The binder covered a largely helical surface toward the C-terminal end of a BlaI/MecI/CopY family transcriptional regulator from a Clostridia bacterium, a patch of leucine, isoleucine and methionine edged by glutamates. All structures and effects here are model predictions, with no experiment behind them.

Target: MNGPNFSDGEWKLMNLLWDENPLTIANMVHALRNDTGWGKATINIMLNRLAEKGAVRIEFDGRAKFFYPIIQRNDAVKQEAKSTLARINTGSLGLLISTMTKESALSDDEINELINILKKGGEDK

Starting binder: PTVKDKIGAVDVMIGVLEDMKEELTAKLPPSSPEYIREMKTRNDMLAVLERKRKKLLAELAAMQ

Backbone model:
Amino acid sequence: MNGPNFSDGEWKLMNLLWDENPLTIANMVHALRNDTGWGKATINIMLNRLAEKGAVRIEFDGRAKFFYPIIQRNDAVKQEAKSTLARINTGSLGLLISTMTKESALSDDEINELINILKKGGEDK
Amino acid sequence: PTVKDKIGAVDVMIGVLEDMKEELTAKLPPSSPEYIREMKTRNDMLAVLERKRKKLLAELAAMQ
């Protein structure tokens, strides 16, 4: 709720847009053909969801829709890190990091580094 | 927050992580995979905080 809350597929589309914008749906179908193979309908649904979240905007030139990212990559990553921190079950570790983001004692890069350590510890079995 | 305030907050975080390490040592054998995993996580976090503490101390020294 507080983060951008993108699905894995929505992250893929945002990464395309942050790397190069604007893009059309056809551009994104082509870019992801060897990864997901999604068609135009699937990508259109996901772009509409991203637009509803305020992540992308649409411009129509009379022939095609062009998609631009509204939010910056760094801002989206920061928001996701804060949301993940709130949900990661590490008890006092998660609370500790959340408290420190509130107090501005750590940079965004340092906060992300701590969150990655916490996620890797939980996933690296 | 001042540089001194930031150092204080970082020192609190370091202290909490050190207390957690003491609890792990009291609860788990050091050879256990769980101990190794949990201790590594806390040590990795401490390394980040110690690096920040060093930067903040340098900033404080430059202000004096």

The binder had two helices, and each candidate was compared with the baseline, meaning the best design up to that point.

Candidate 1 combined M13K, L17N and R37I. In the binder's first helix, M13 had rested on target L96 and M100, and L17 on L96, while R37 in the second helix only grazed the target's tail. Carrying these substitutions, the binder was predicted to be far weaker, and it had no reliable pose. Putting a charge and an amide against hydrophobic residues was the likely cost, though no substitution was tested alone.

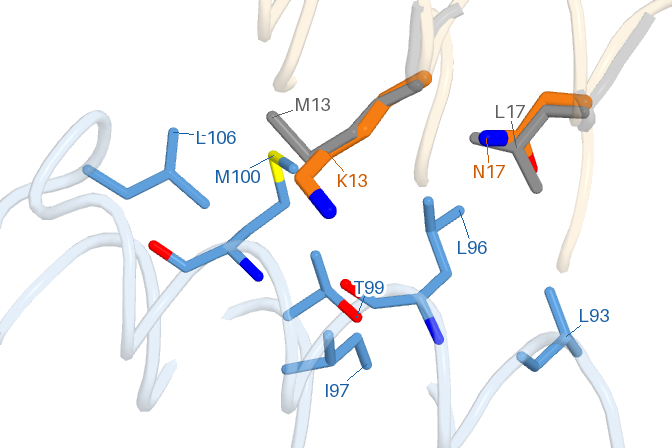
M13K and L17N overlaid on the earlier pose near target L96 and M100, with old side chains gray, new ones orange and target residues blue. Each close-up shows one of several predicted models, with close polar atoms joined by dashes; only those that persist from model to model count as bonds in the text.

Candidate 2 was A9R, at a first-helix alanine that lay against target M100. The predicted direction of binding was flat. The arginine hydrogen-bonded to the backbone of target E103 and contacted E103 and A105, apparently an even trade.

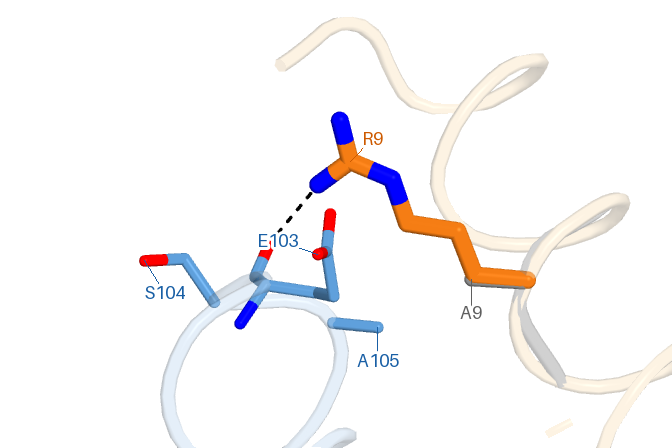
A9R beside target E103, S104 and A105.

Candidate 3, M45G, changed a second-helix methionine nestled among target L93, I97, L114 and I117. This binder underperformed the baseline in the prediction. No dependable pose emerged, probably because glycine left that hydrophobic pocket empty and also favors helices poorly.

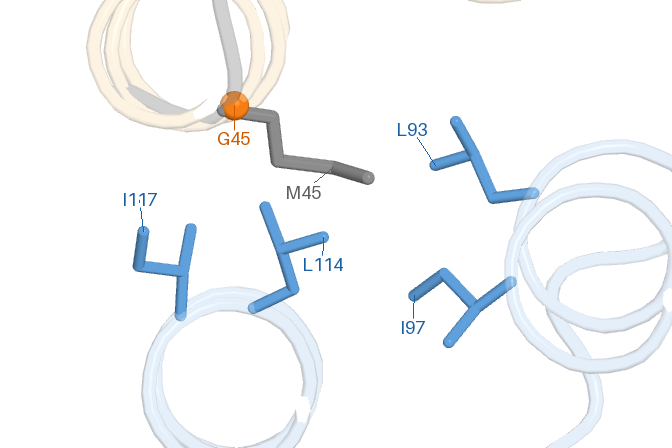
M45G overlaid on the earlier pose among target L93, I97, L114 and I117.

Candidate 4, R51Y, replaced a second-helix arginine that formed a salt bridge with target E113. With tyrosine there, the binder was expected to bind much as before. The ring found no lasting partner, suggesting that this bridge had contributed little.

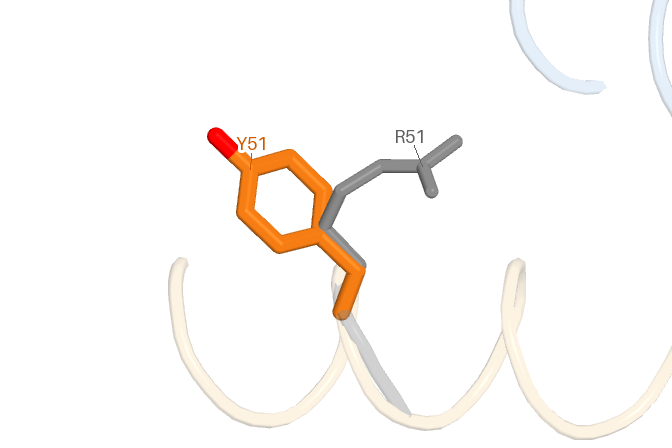
R51Y, with no target residue near enough to draw.

Candidate 5 made R37Y, R42Y and K52Y in the second helix. R37 had skimmed the target's tail, R42 had touched L93, and K52 had lain against L106 while pairing with E110. Predicted binding went down, and the placement became uncertain. Losing three positive charges near acidic target residues may have hurt, as may the bulky rings.

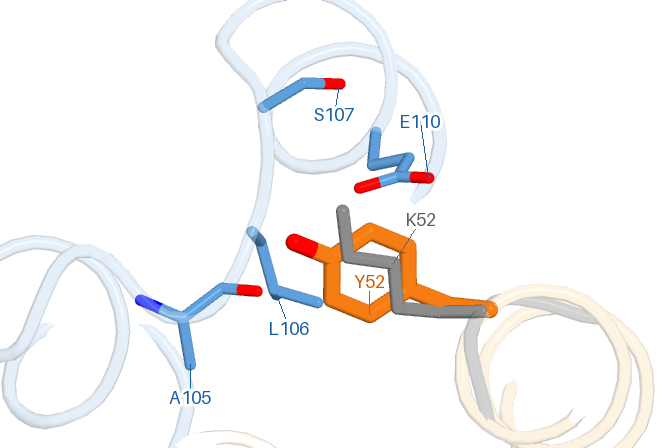
K52Y overlaid on the earlier pose near target L106 and E110.

Candidate 6 brought G15A and D19F to the first helix and E38R to the second, where none of the original residues had a consistent target contact. It outbound the baseline in the model and took its place. F19 settled against target K78, A81 and K82, A15 brushed V77 and A81, and R38 just reached E123. Elsewhere, binder K4 and D5 formed salt bridges with target D19 and K12, although D5 also neared the like-charged D35, and binder M45 lost touch with I97. The ring plausibly added buried surface and the alanine may have steadied the helix, but the credit belonged to the three together.

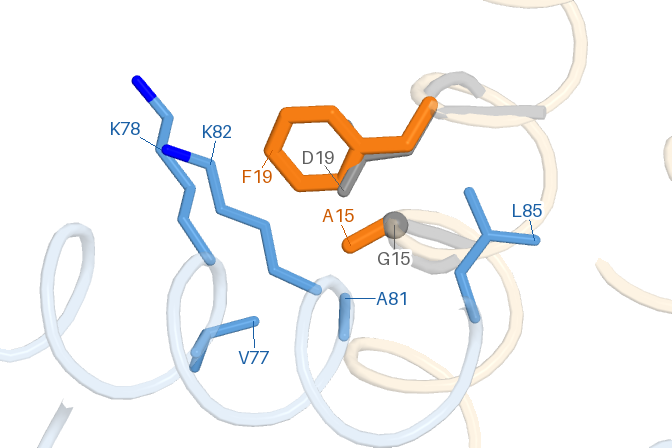
D19F and G15A beside target V77, K78, A81, K82 and L85.

Candidate 7 applied F19I, E23R and R38L to this new baseline. F19 had covered target K78, A81 and K82, E23 in the first helix had hydrogen-bonded to N89, and R38 had lightly touched E123. With all three, the binder was probably weaker. I19 contacted target A81, K82 and L85, R23 only grazed L85, and L38 held nothing steadily. Losing either the ring or the hydrogen bond could have been responsible.

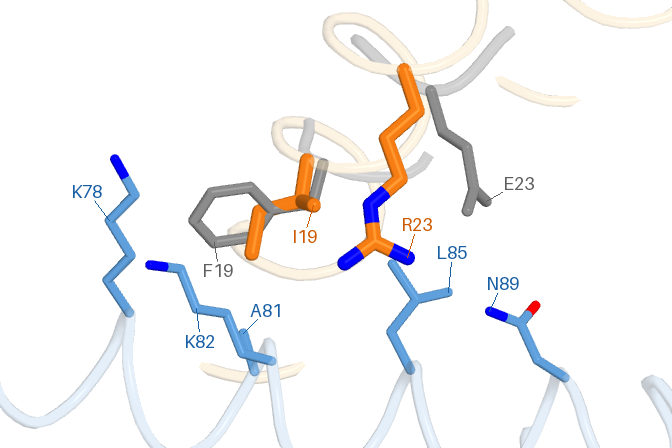
F19I and E23R near target A81, K82, L85 and N89.

Candidate 8, E23N, changed only the binder's hydrogen-bond partner for target N89. The computed trend in binding was downward. Asparagine bonded to the backbone of target L85 instead. Binder K6 and V12 picked up target S104 and N74, but the K4 and D5 salt bridges vanished, so the shorter, neutral side chain may have let the helix shift.

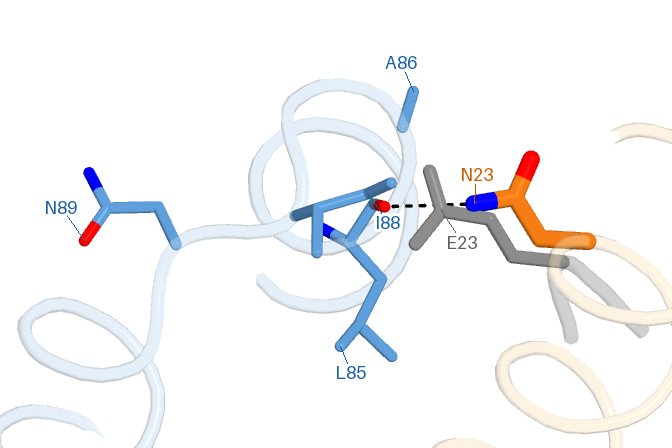
E23N near target L85, I88 and N89.

Candidate 9 was D44Q, at a second-helix aspartate leaning on target I117. It matched the baseline in predicted binding. Glutamine kept the same contact, which seemed not to depend on charge.

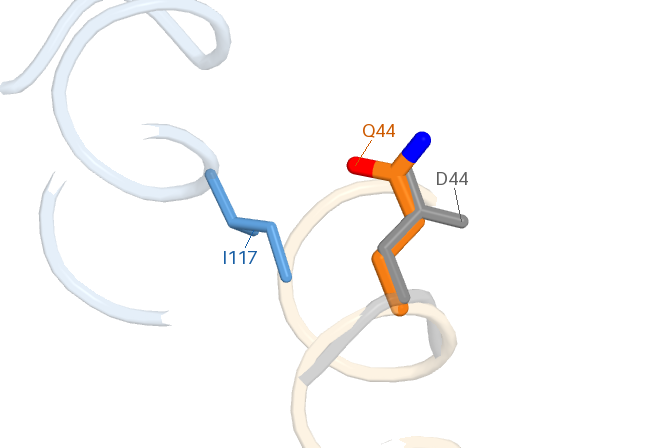
D44Q beside target I117.

Candidate 10, T41M, replaced a second-helix threonine touching target E123. The resulting binder was expected to be about as strong as the baseline. Methionine reached target I117 and L118, but this extra hydrophobic contact brought no evident benefit, and T41 stayed.

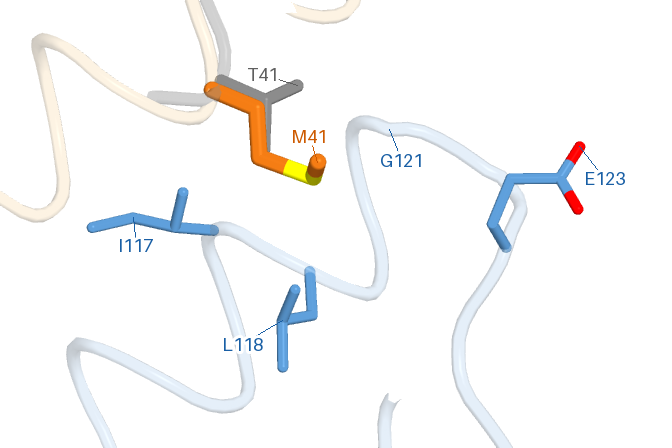
T41M near target I117, L118, G121 and E123.

Candidate 11 combined V12I, A15Y and V16Y in the first helix. V12 had contacted target E80, A15 had brushed V77 and A81, and V16 had sat on A81 and T84. Modelled binding fell. I12 touched target E80 and A81, Y15 lay on V77, K78 and A81, and Y16 reached L85, L93 and L96, while binder F19 swapped K78 for L85. Three larger side chains may have crowded a close-fitting helix face.

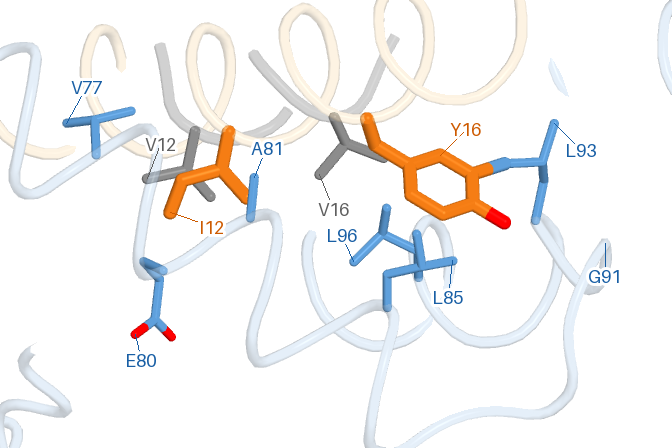
V16Y and V12I near target E80, A81, L85, L93 and L96.

Candidate 12, D5M, replaced the first-helix aspartate that paired with target K12 and sat close to target D35. It fell short of the baseline in predicted binding. Methionine found no steady partner, binder V12 moved from target E80 to V77, and V16 and F19 lost T84 and K78. The salt bridge had probably helped position the helix, despite the nearby negative charge.

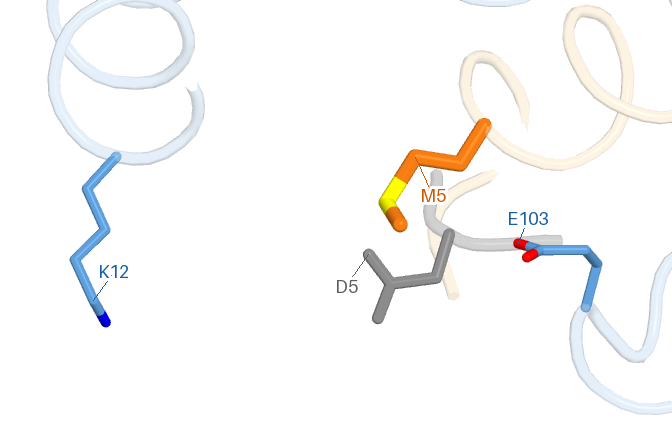
D5M with target K12 and E103.

Candidate 13, F19Y, added a hydroxyl to the binder's ring over target K78, A81 and K82. Carrying it, the binder was predicted to be much stronger, and it became the baseline. Y19 kept A81 and K82, binder D11 gained target V77, and L17 and M20 gained L96, while M45 lost L118. A polar tip may suit the lysine-rich surroundings, and the helix may have seated better, but no hydrogen bond from the tyrosine appeared, and the contacts did not explain so large a gain.

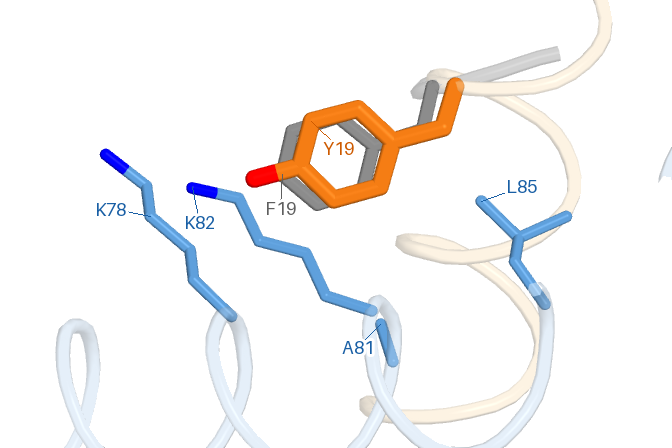
F19Y beside target K78, A81, K82 and L85.

Candidate 14 tried A15R on the Y19 baseline, where the alanine lightly touched target V77 and A81. Predicted binding moved downward. Arginine hydrogen-bonded to target N74 and contacted K78 and A81, but it put a positive charge beside K78, and binder T2 lost target D35. Repulsion and bulk likely outweighed the new bond.

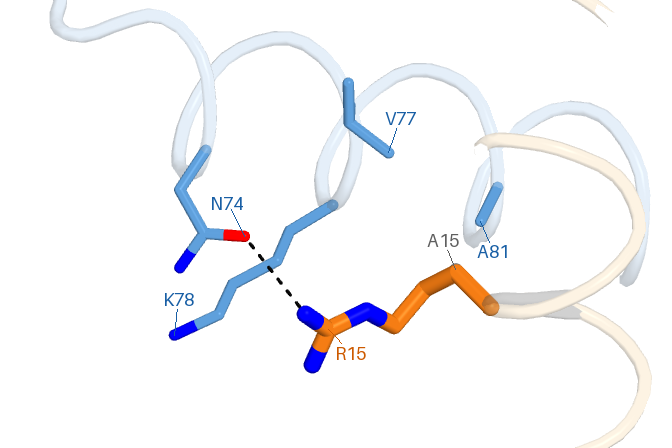
A15R among target N74, V77, K78 and A81.

Candidate 15 combined K4V, D5N and M45Q. Binder K4 and D5 had formed salt bridges with target D19 and K12, and M45 had filled the pocket of L93, I97, L114 and I117. In the model it badly underperformed the baseline and had no trustworthy pose. Removing both bridges while putting an amide in the pocket probably undermined both helices' grip, in line with the earlier single changes at 5 and 45.

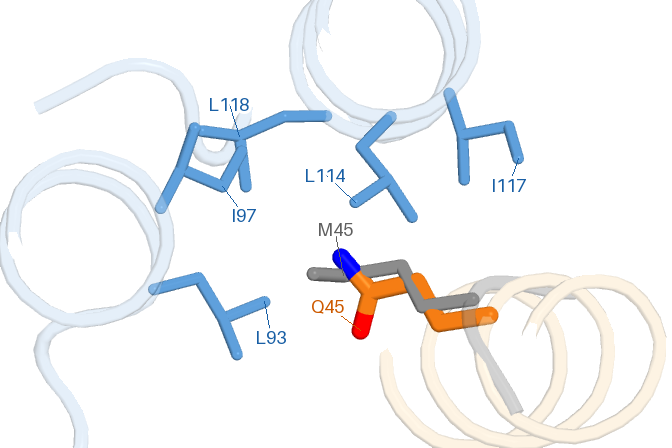
M45Q overlaid on the earlier pose among target L93, I97, L114, I117 and L118.

Candidate 16, E23L, replaced a glutamate that in this baseline lay against target T90 and hydrogen-bonded to it. With leucine, the binder was expected to be far weaker. L23 scarcely reached target L85, and binder T2, D11 and V12 lost target D35, V77 and A81. As with asparagine and arginine, the hydrogen bond to the target's N89/T90 loop was absent, suggesting that it had anchored the helix.

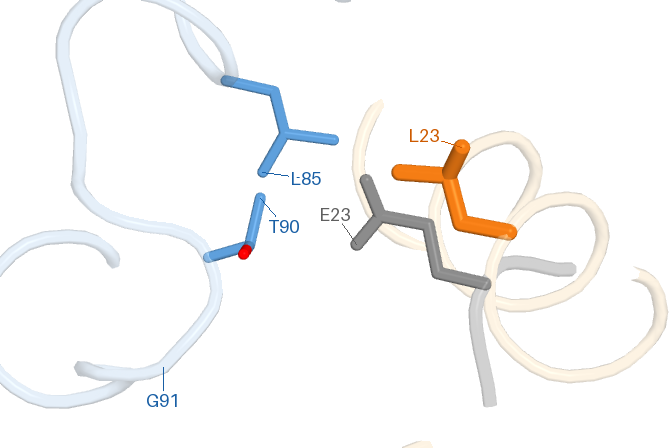
E23L near target L85, T90 and G91.

The best design overall was candidate 13, which differed from the start by G15A, D19Y and E38R. It had a confidently modelled interface and was predicted to bind far better than the starting binder.

Final binder: PTVKDKIGAVDVMIAVLEYMKEELTAKLPPSSPEYIRRMKTRNDMLAVLERKRKKLLAELAAMQ

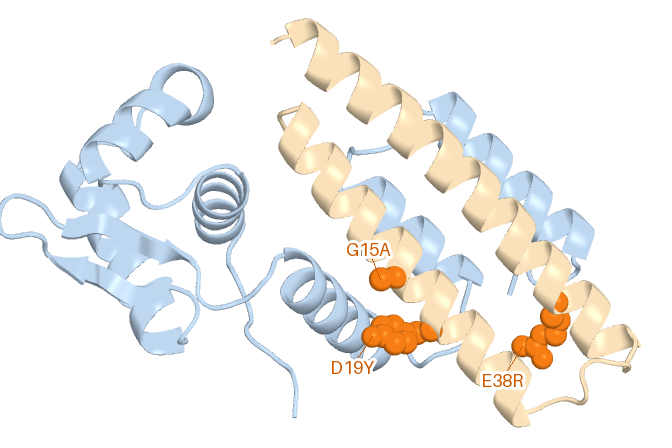
The final complex, with the target pale blue, the binder pale orange and the side chains changed from the start as orange spheres.

For this target, the predictions favored a hydrophobic center, with binder M45 in the L93/I97/L114/I117 pocket and, on less direct evidence, M13 and L17 against M100 and L96. Along the target helix around A81, they favored a small residue at binder position 15 and an aromatic at 19, tyrosine above phenylalanine. At the edges, they favored glutamate at 23 for the N89/T90 loop and aspartate at 5 for target K12. Binder K4, R38, R42 and K52 paired with acidic target residues, but were never changed alone. Positions 9, 41, 44 and 51 each tolerated the one substitution tried. The changes to avoid were glycine or polar residues in the hydrophobic center, a positive charge at 15 beside target K78, enlarging 12, 15 and 16 together, and hydrophobic replacements for the acids at 5 and 23.